# Fitting a nanobody to a Clostridium glycosyltransferase

The surface this nanobody covers is a stretch of beta strands and adjoining loops on a glycosyltransferase family 2 protein from Clostridium. It mixes hydrophobic side chains with polar and charged ones.

The target sequence, which may be only part of the protein: LYMEKLVSIAIVNWNGEKYLYKCIKSLLNQNYKNIEIIVIDNDSTDNSVKIIEENFLDSIKLFRNKNTGYAD

The starting nanobody: QVQLQESGGGLVQAGGSLRLSCAASGRTDSISLVAWFRQTPGKEREFVAAIFWRSGNPLYADSVKGRLTISRGNAKNTVSLQMNVLKPDDTAVYYCAALTFYDGRSDQYWGQGTQVTVSS

A model of the two together, with the target as the first chain:
Amino acid sequence: LYMEKLVSIAIVNWNGEKYLYKCIKSLLNQNYKNIEIIVIDNDSTDNSVKIIEENFLDSIKLFRNKNTGYAD
Amino acid sequence: QVQLQESGGGLVQAGGSLRLSCAASGRTDSISLVAWFRQTPGKEREFVAAIFWRSGNPLYADSVKGRLTISRGNAKNTVSLQMNVLKPDDTAVYYCAALTFYDGRSDQYWGQGTQVTVSS
Repeated sequence: LYMEKLVSIAIVNWNGEKYLYKCIKSLLNQNYKNIEIIVIDNDSTDNSVKIIEENFLDSIKLFRNKNTGYAD
Repeated sequence: QVQLQESGGGLVQAGGSLRLSCAASGRTDSISLVAWFRQTPGKEREFVAAIFWRSGNPLYADSVKGRLTISRGNAKNTVSLQMNVLKPDDTAVYYCAALTFYDGRSDQYWGQGTQVTVSS
């Protein structure tokens, strides 16, 4: 018995709200399931972050180009 | 929790090279990816390069293709950014950041930055 190798996928996103949902959905629907998906959001001003936070947070990892966790 | 410390910044002439290092401490077993960002005064911070912690697979912003190499460093729990053929436009504060994943939770942590200055 062999373990499947982990496949790591990164998406660099800037203002890609029109395409991001389909892109991530397509990756999550693949037959190969040992994957990790990281979206690096480069300070988008469109709905990109909202799309990820509302639909995909339990399936992918979001890396935002801002400090997180604490108020300014 | 993860703490990050950048080093290796400095002043260099155009065409020269620098190697930045990012040392991680704390719960480093939770790190999924380490990335470098840079920021010039008055401008937005921009993505430069990232490396997956486990696999070592790199990715790069288009703006730095062919000149920068990200890798795991020689020291334990370090990431290295080799910067070649430096241009004045590369002048910025370079920040190391880590994305962690543990028990279904993601967090991100940032270093304090290291200044890179490229003179003509």

Every structure and binding outcome here is predicted from a modeled interface, not measured. Residues are numbered sequentially along each chain, without an antibody numbering scheme. Each design makes swaps in the binder's recognition loops (CDR1, CDR2 and CDR3) and is compared with the baseline, the best design so far.

## 1. Phenylalanine 52 to leucine and tyrosine 102 to serine

Binder Phe52 sits in CDR2 and Tyr102 in CDR3. The starting nanobody cannot be placed reliably on the target, so their contacts are unknown. Against the baseline, the predicted binding outcome is a wash.

Leu52 rests against target Ser8, while Ser102 finds no consistent partner. The smaller side chains bring no evident advantage together, and neither is kept.

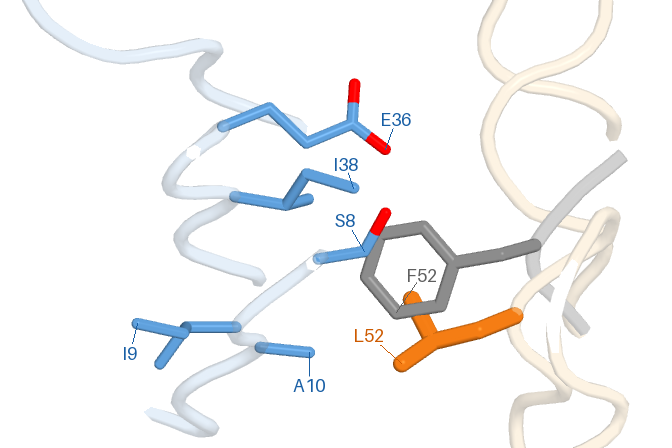
Phenylalanine 52 to leucine near target Ser8, Glu36 and Ile38, with the old side chain gray, the new one orange and target residues blue. Throughout, dashed lines are the polar contacts of just the one model drawn; the description keeps to bonds found in a majority of the models.

## 2. Serine 32 to lysine

Consider a positive charge in place of binder Ser32, a CDR1 residue with no established contacts. It leaves predicted binding about the same.

Lys32 forms a salt bridge with target Glu36. Exposed charges give up some contact with water when they pair, which may cancel the benefit. The baseline stands.

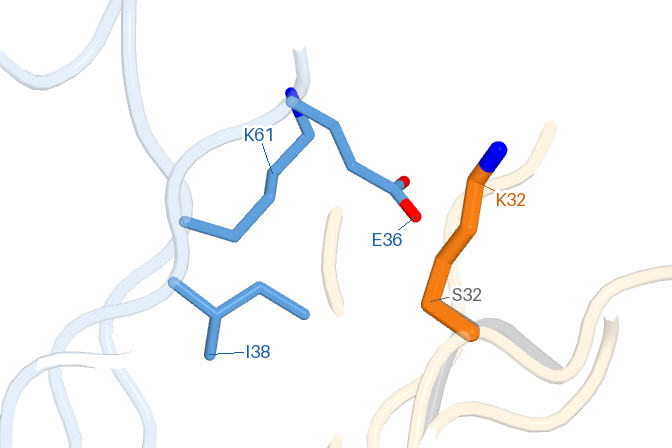
Serine 32 to lysine, with target Glu36, Ile38 and Lys61.

## 3. Glutamine 108 to aspartate

Binder Gln108 in CDR3, whose partners are unresolved, becomes shorter and negatively charged. The modeled interaction loses strength against the baseline.

This design has no dependable placement either, so contacts cannot explain the loss. Glutamine stays.

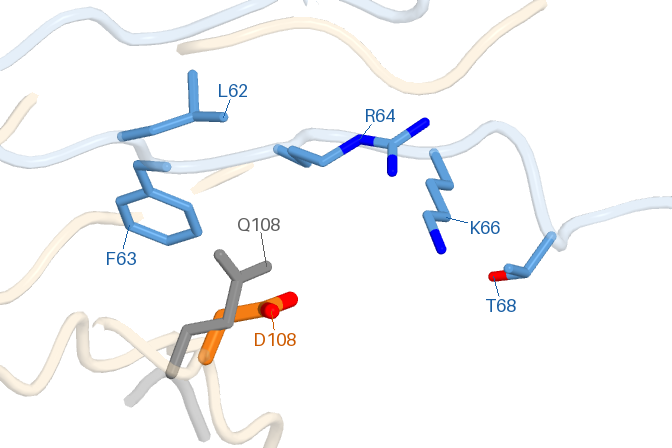
Glutamine 108 to aspartate, with target Leu62, Phe63 and Arg64.

## 4. Alanine 97 to leucine

Binder Ala97 lies at the start of CDR3, with no contacts that can be assigned. Given leucine here, binding is expected to be diminished.

The complex remains uncertain. The larger side chain might crowd the base of the loop, but that is conjecture. The swap is dropped.

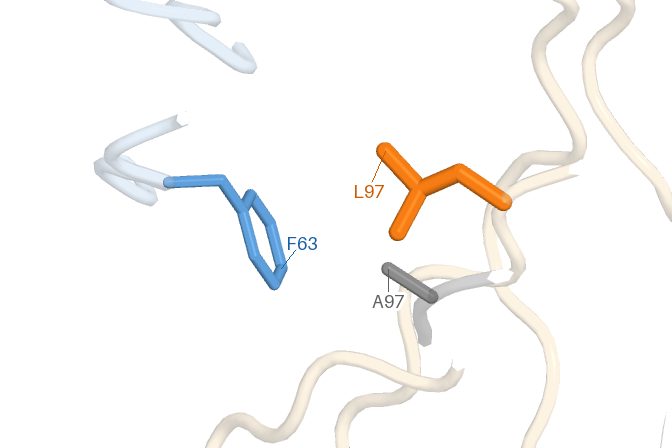
Alanine 97 to leucine, with target Phe63.

## 5. Arginine 54 to valine

Binder Arg54 in CDR2, also without known partners, gives way to a short hydrophobic residue. With valine in place, the target is predicted to be engaged about as well as by the baseline.

No trustworthy arrangement emerges to show what either side chain does, and arginine is retained.

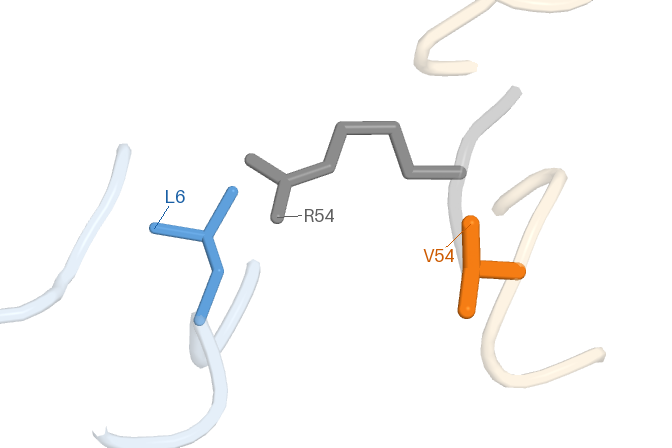
Arginine 54 to valine, with target Leu6.

## 6. Glutamine 108 to histidine

This swap puts a polar ring in place of binder Gln108, whose contacts in the baseline are undefined. In predicted binding, histidine versus the baseline ends with the advantage to the baseline.

The modeled geometry is too doubtful to supply a reason, and histidine is set aside.

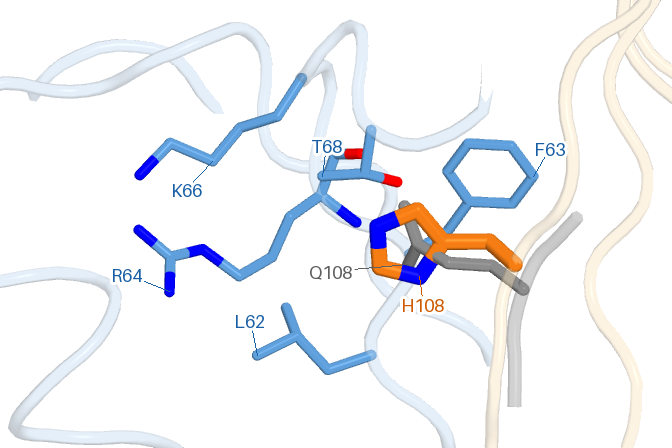
Glutamine 108 to histidine, with target Leu62, Phe63 and Arg64.

## 7. Glutamine 108 to tryptophan

The same binder glutamine now becomes the largest aromatic residue. With the baseline as the point of comparison, the computed binding outcome is a loss.

Again there are no reliable contacts to read. An acid and rings of different sizes all fall short, hinting that glutamine's flexible, neutral side chain suits this position. It stays.

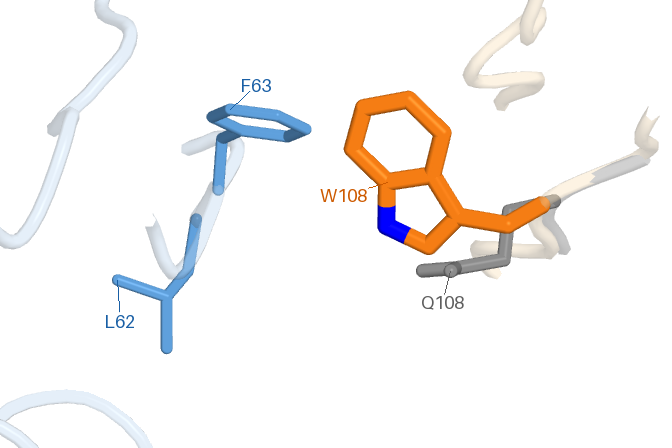
Glutamine 108 to tryptophan, with the old binder laid onto the new pose beside target Leu62 and Phe63.

## 8. Leucine 99 to arginine

Take binder Leu99, a hydrophobic CDR3 residue with undetermined contacts, and give it a long, positively charged side chain. The swap hurts predicted binding.

The nanobody's position is still unsettled. A charge could be costly in nonpolar surroundings, though no contacts confirm this. Leucine is kept.

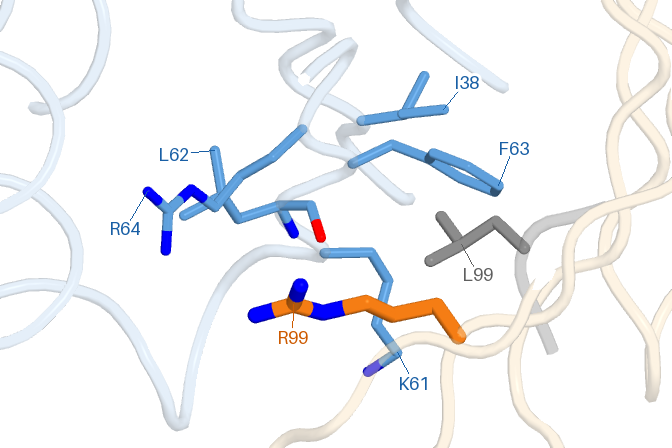
Leucine 99 to arginine, with target Ile38, Lys61 and Phe63.

## 9. Leucine 33 to tryptophan

Binder Leu33 in CDR1, with no known partners, gives way to a broad aromatic side chain. The modeled interaction gains a great deal of strength over the baseline.

The nanobody now takes a well-defined position, with Trp33 against target Ile38, Ile40 and Phe63. These strand residues form a hydrophobic patch, and shielding it from water probably anchors the binder. This design becomes the baseline.

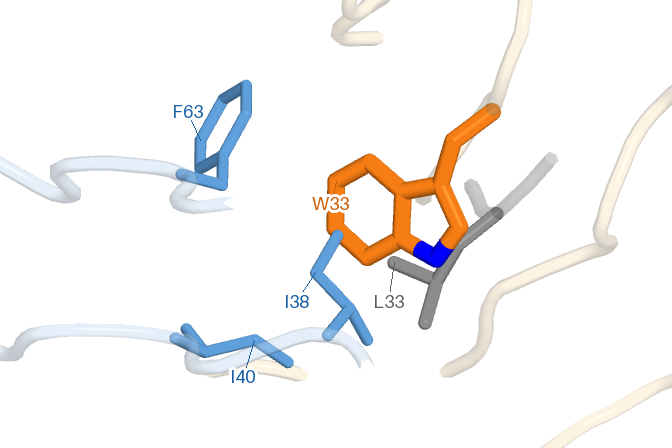
Leucine 33 to tryptophan, with target Ile38, Ile40 and Phe63.

## 10. Leucine 59 to proline

Binder Leu59 in CDR2 lies against target Ser8 and Ala10. Given proline here, the expectation is greatly diminished binding.

Pro59 touches only Ala10, and the hydrogen bonds from binder Ser55 to target Glu36 and binder Asn57 to target Ser8 disappear. New packing of binder Phe47 on target Val12 and binder Phe101 on target Lys61 does not compensate. Proline restricts the backbone and lacks an amide hydrogen, so it may distort CDR2. Leucine stays.

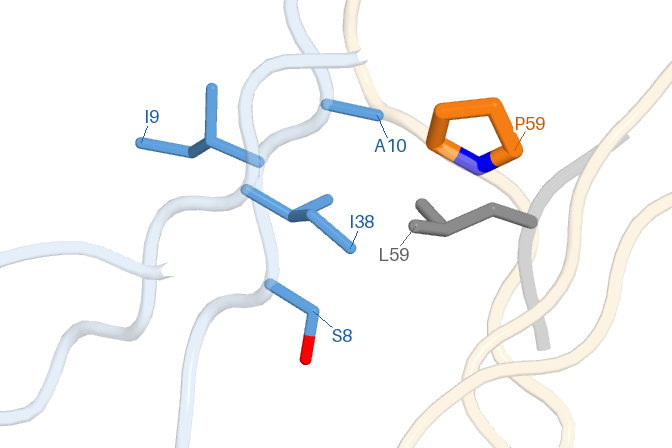
Leucine 59 to proline, with target Ser8, Ile9 and Ala10.

## 11. Phenylalanine 52 to leucine and serine 55 to alanine

In the binder's CDR2, Phe52 covers target Ser8, Glu36 and Ile38, while Ser55 hydrogen-bonds to that same glutamate. With both swaps in place, the target is predicted to be engaged far worse than by the baseline.

The nanobody no longer has a reliable placement. Losing the ring, the hydroxyl or both could be responsible. Leu52 is tolerated in design 1, but that baseline may have had little to lose. Neither swap is kept.

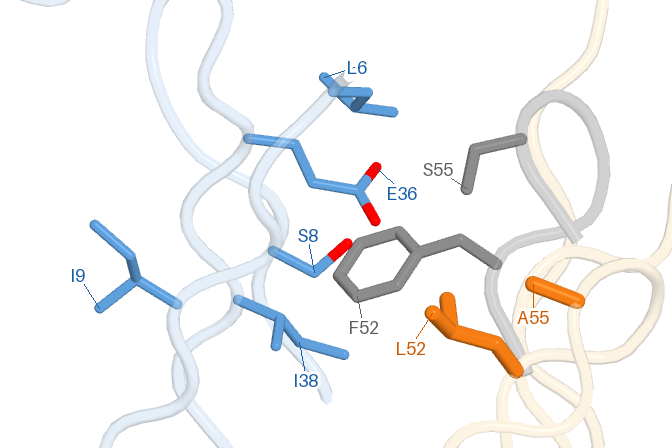
Phenylalanine 52 to leucine and serine 55 to alanine, with target Ser8, Glu36 and Ile38.

## 12. Serine 32 to aspartate and tryptophan 33 to valine

In the binder's CDR1, Ser32 only grazes target Lys61, and Trp33 spans target Ile38, Ile40 and Phe63. In predicted binding, this pair versus the baseline ends with the advantage to the new design.

Asp32 lies against target Lys61 and forms a salt bridge with it, while Val33 holds on to Ile38. Binder Phe47 also reaches target Val12, and binder Leu59 reaches target Ile9. The charge pair may help, and the smaller valine may let the binder settle closer, but their effects cannot be separated. Both swaps enter the baseline.

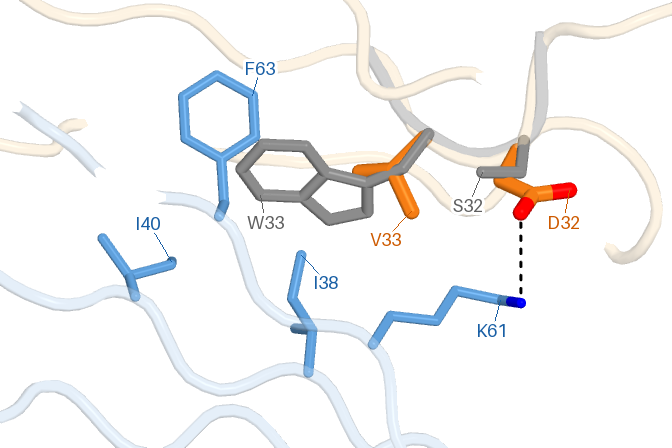
Serine 32 to aspartate and tryptophan 33 to valine, with target Ile38, Ile40, Lys61 and Phe63.

## 13. Asparagine 57 to serine

Binder Asn57 in CDR2 sits against target Ser8, hydrogen-bonding to it and to the backbone of target Leu6. For serine, the predicted binding outcome relative to the baseline is a loss.

Ser57 hydrogen-bonds to target Ser8 and Glu36 but gives up Leu6, and binder Phe47 leaves target Val12. The new bonding pattern may draw the binder into a poorer fit. Asparagine stays.

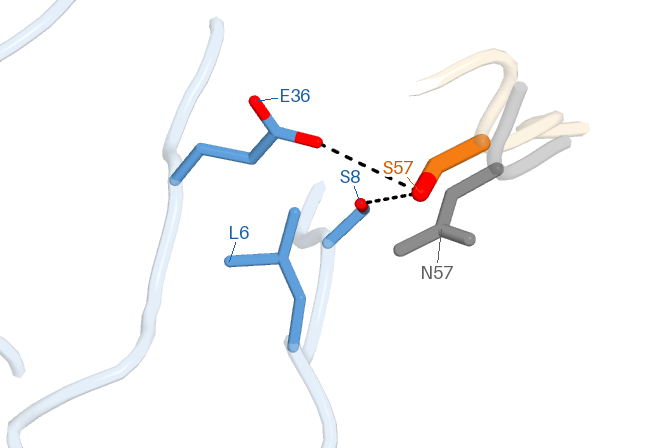
Asparagine 57 to serine, with target Leu6, Ser8 and Glu36.

## 14. Asparagine 57 to glycine

Now consider removing the side chain of binder Asn57, the partner of target Leu6 and Ser8. Predicted binding is essentially unchanged.

Gly57 merely brushes target Ser8 and Glu36, while binder Phe52 gains contact with target Ile37. Asparagine's hydrogen bonds thus seem dispensable, so the missing Leu6 bond alone is unlikely to explain serine's result. Glycine may let its neighbors adjust and compensate. The baseline keeps Asn57.

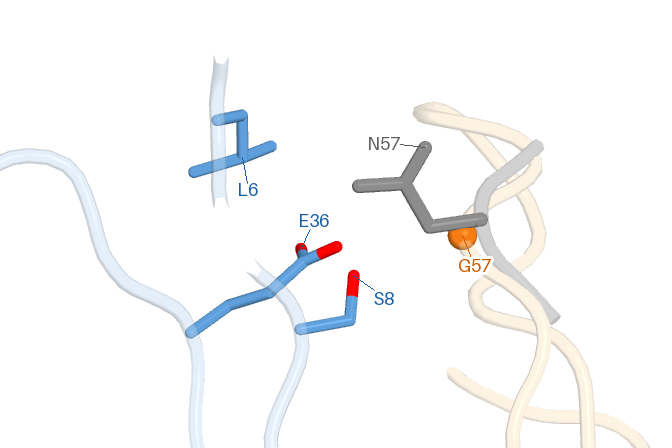
Asparagine 57 to glycine, with target Leu6, Ser8 and Glu36.

## 15. Alanine 35 to leucine

Binder Ala35, at the end of CDR1, makes no consistent contact with the target. With leucine, the computed interaction gains strength over the baseline.

Leu35 reaches target Ile40 and Phe63, and binder Phe52 picks up target Lys61. The longer side chain probably fills space over the part of the hydrophobic patch that binder Trp33 once covered. This design becomes the baseline.

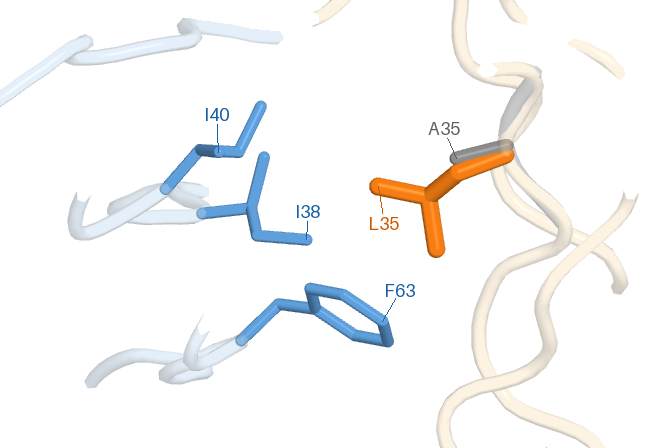
Alanine 35 to leucine, with target Ile38, Ile40 and Phe63.

## 16. Glutamine 108 to phenylalanine

In this baseline, binder Gln108 rests on target Phe63 and Arg64 and hydrogen-bonds to the Arg64 backbone. Given phenylalanine, binding is expected to be diminished.

Phe108 touches target Leu62, Phe63 and Arg64, and binder Trp110 gains target Asn65, but the hydrogen bond is gone. Binder Glu44 also loses target Asn67, and binder Leu99 loses target Phe63. The ring's added packing apparently cannot repay the lost bond and disturbed neighbors. Glutamine stays.

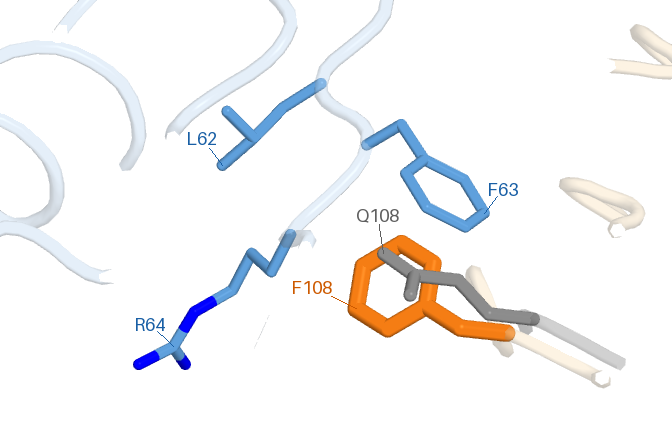
Glutamine 108 to phenylalanine, with target Leu62, Phe63 and Arg64.

## What this target wants from a binder

The best overall is design 15, with a confidently modeled interface and far better predicted binding than the start. Its net swaps are serine 32 to aspartate, leucine 33 to valine (by way of tryptophan) and alanine 35 to leucine.

Its sequence: QVQLQESGGGLVQAGGSLRLSCAASGRTDSIDVVLWFRQTPGKEREFVAAIFWRSGNPLYADSVKGRLTISRGNAKNTVSLQMNVLKPDDTAVYYCAALTFYDGRSDQYWGQGTQVTVSS

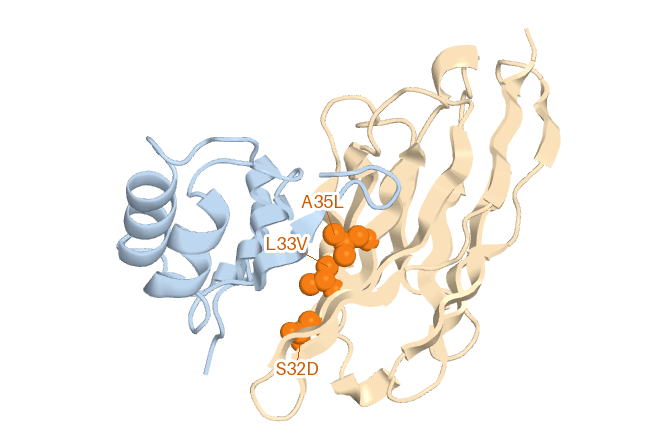
The whole final complex, with the target pale blue, the binder pale orange and the side chains that differ from the start as orange spheres.

The predictions favor hydrophobic cover for target Ile38, Ile40 and Phe63. Binder Val33 and Leu35 share that job with Ala97, Leu99 and the framework aromatics Phe37, Phe47 and Trp110. Where the bulk goes seems to matter, since leucine helps at binder position 35 but is disfavored at 97 in the starting nanobody.

Around this patch, the predictions favor matched polar partners. Binder Asp32 pairs with target Lys61, although its benefit is seen only together with Val33. Binder Gln108 bonds to the target backbone and outperforms every replacement tried. In the framework, binder Arg45 hydrogen-bonds to target Asn65 and the Lys66 backbone, a role no swap tests.

Near target Ser8 and Glu36, the favored CDR2 keeps aromatic Phe52 together with the hydroxyl of Ser55, asparagine or glycine at 57, and leucine at 59. The binder swaps to avoid, by these predictions, are proline at 59, serine at 57, the joint loss of Phe52 and Ser55, leucine at 97, arginine at 99, and aspartate or a ring at 108.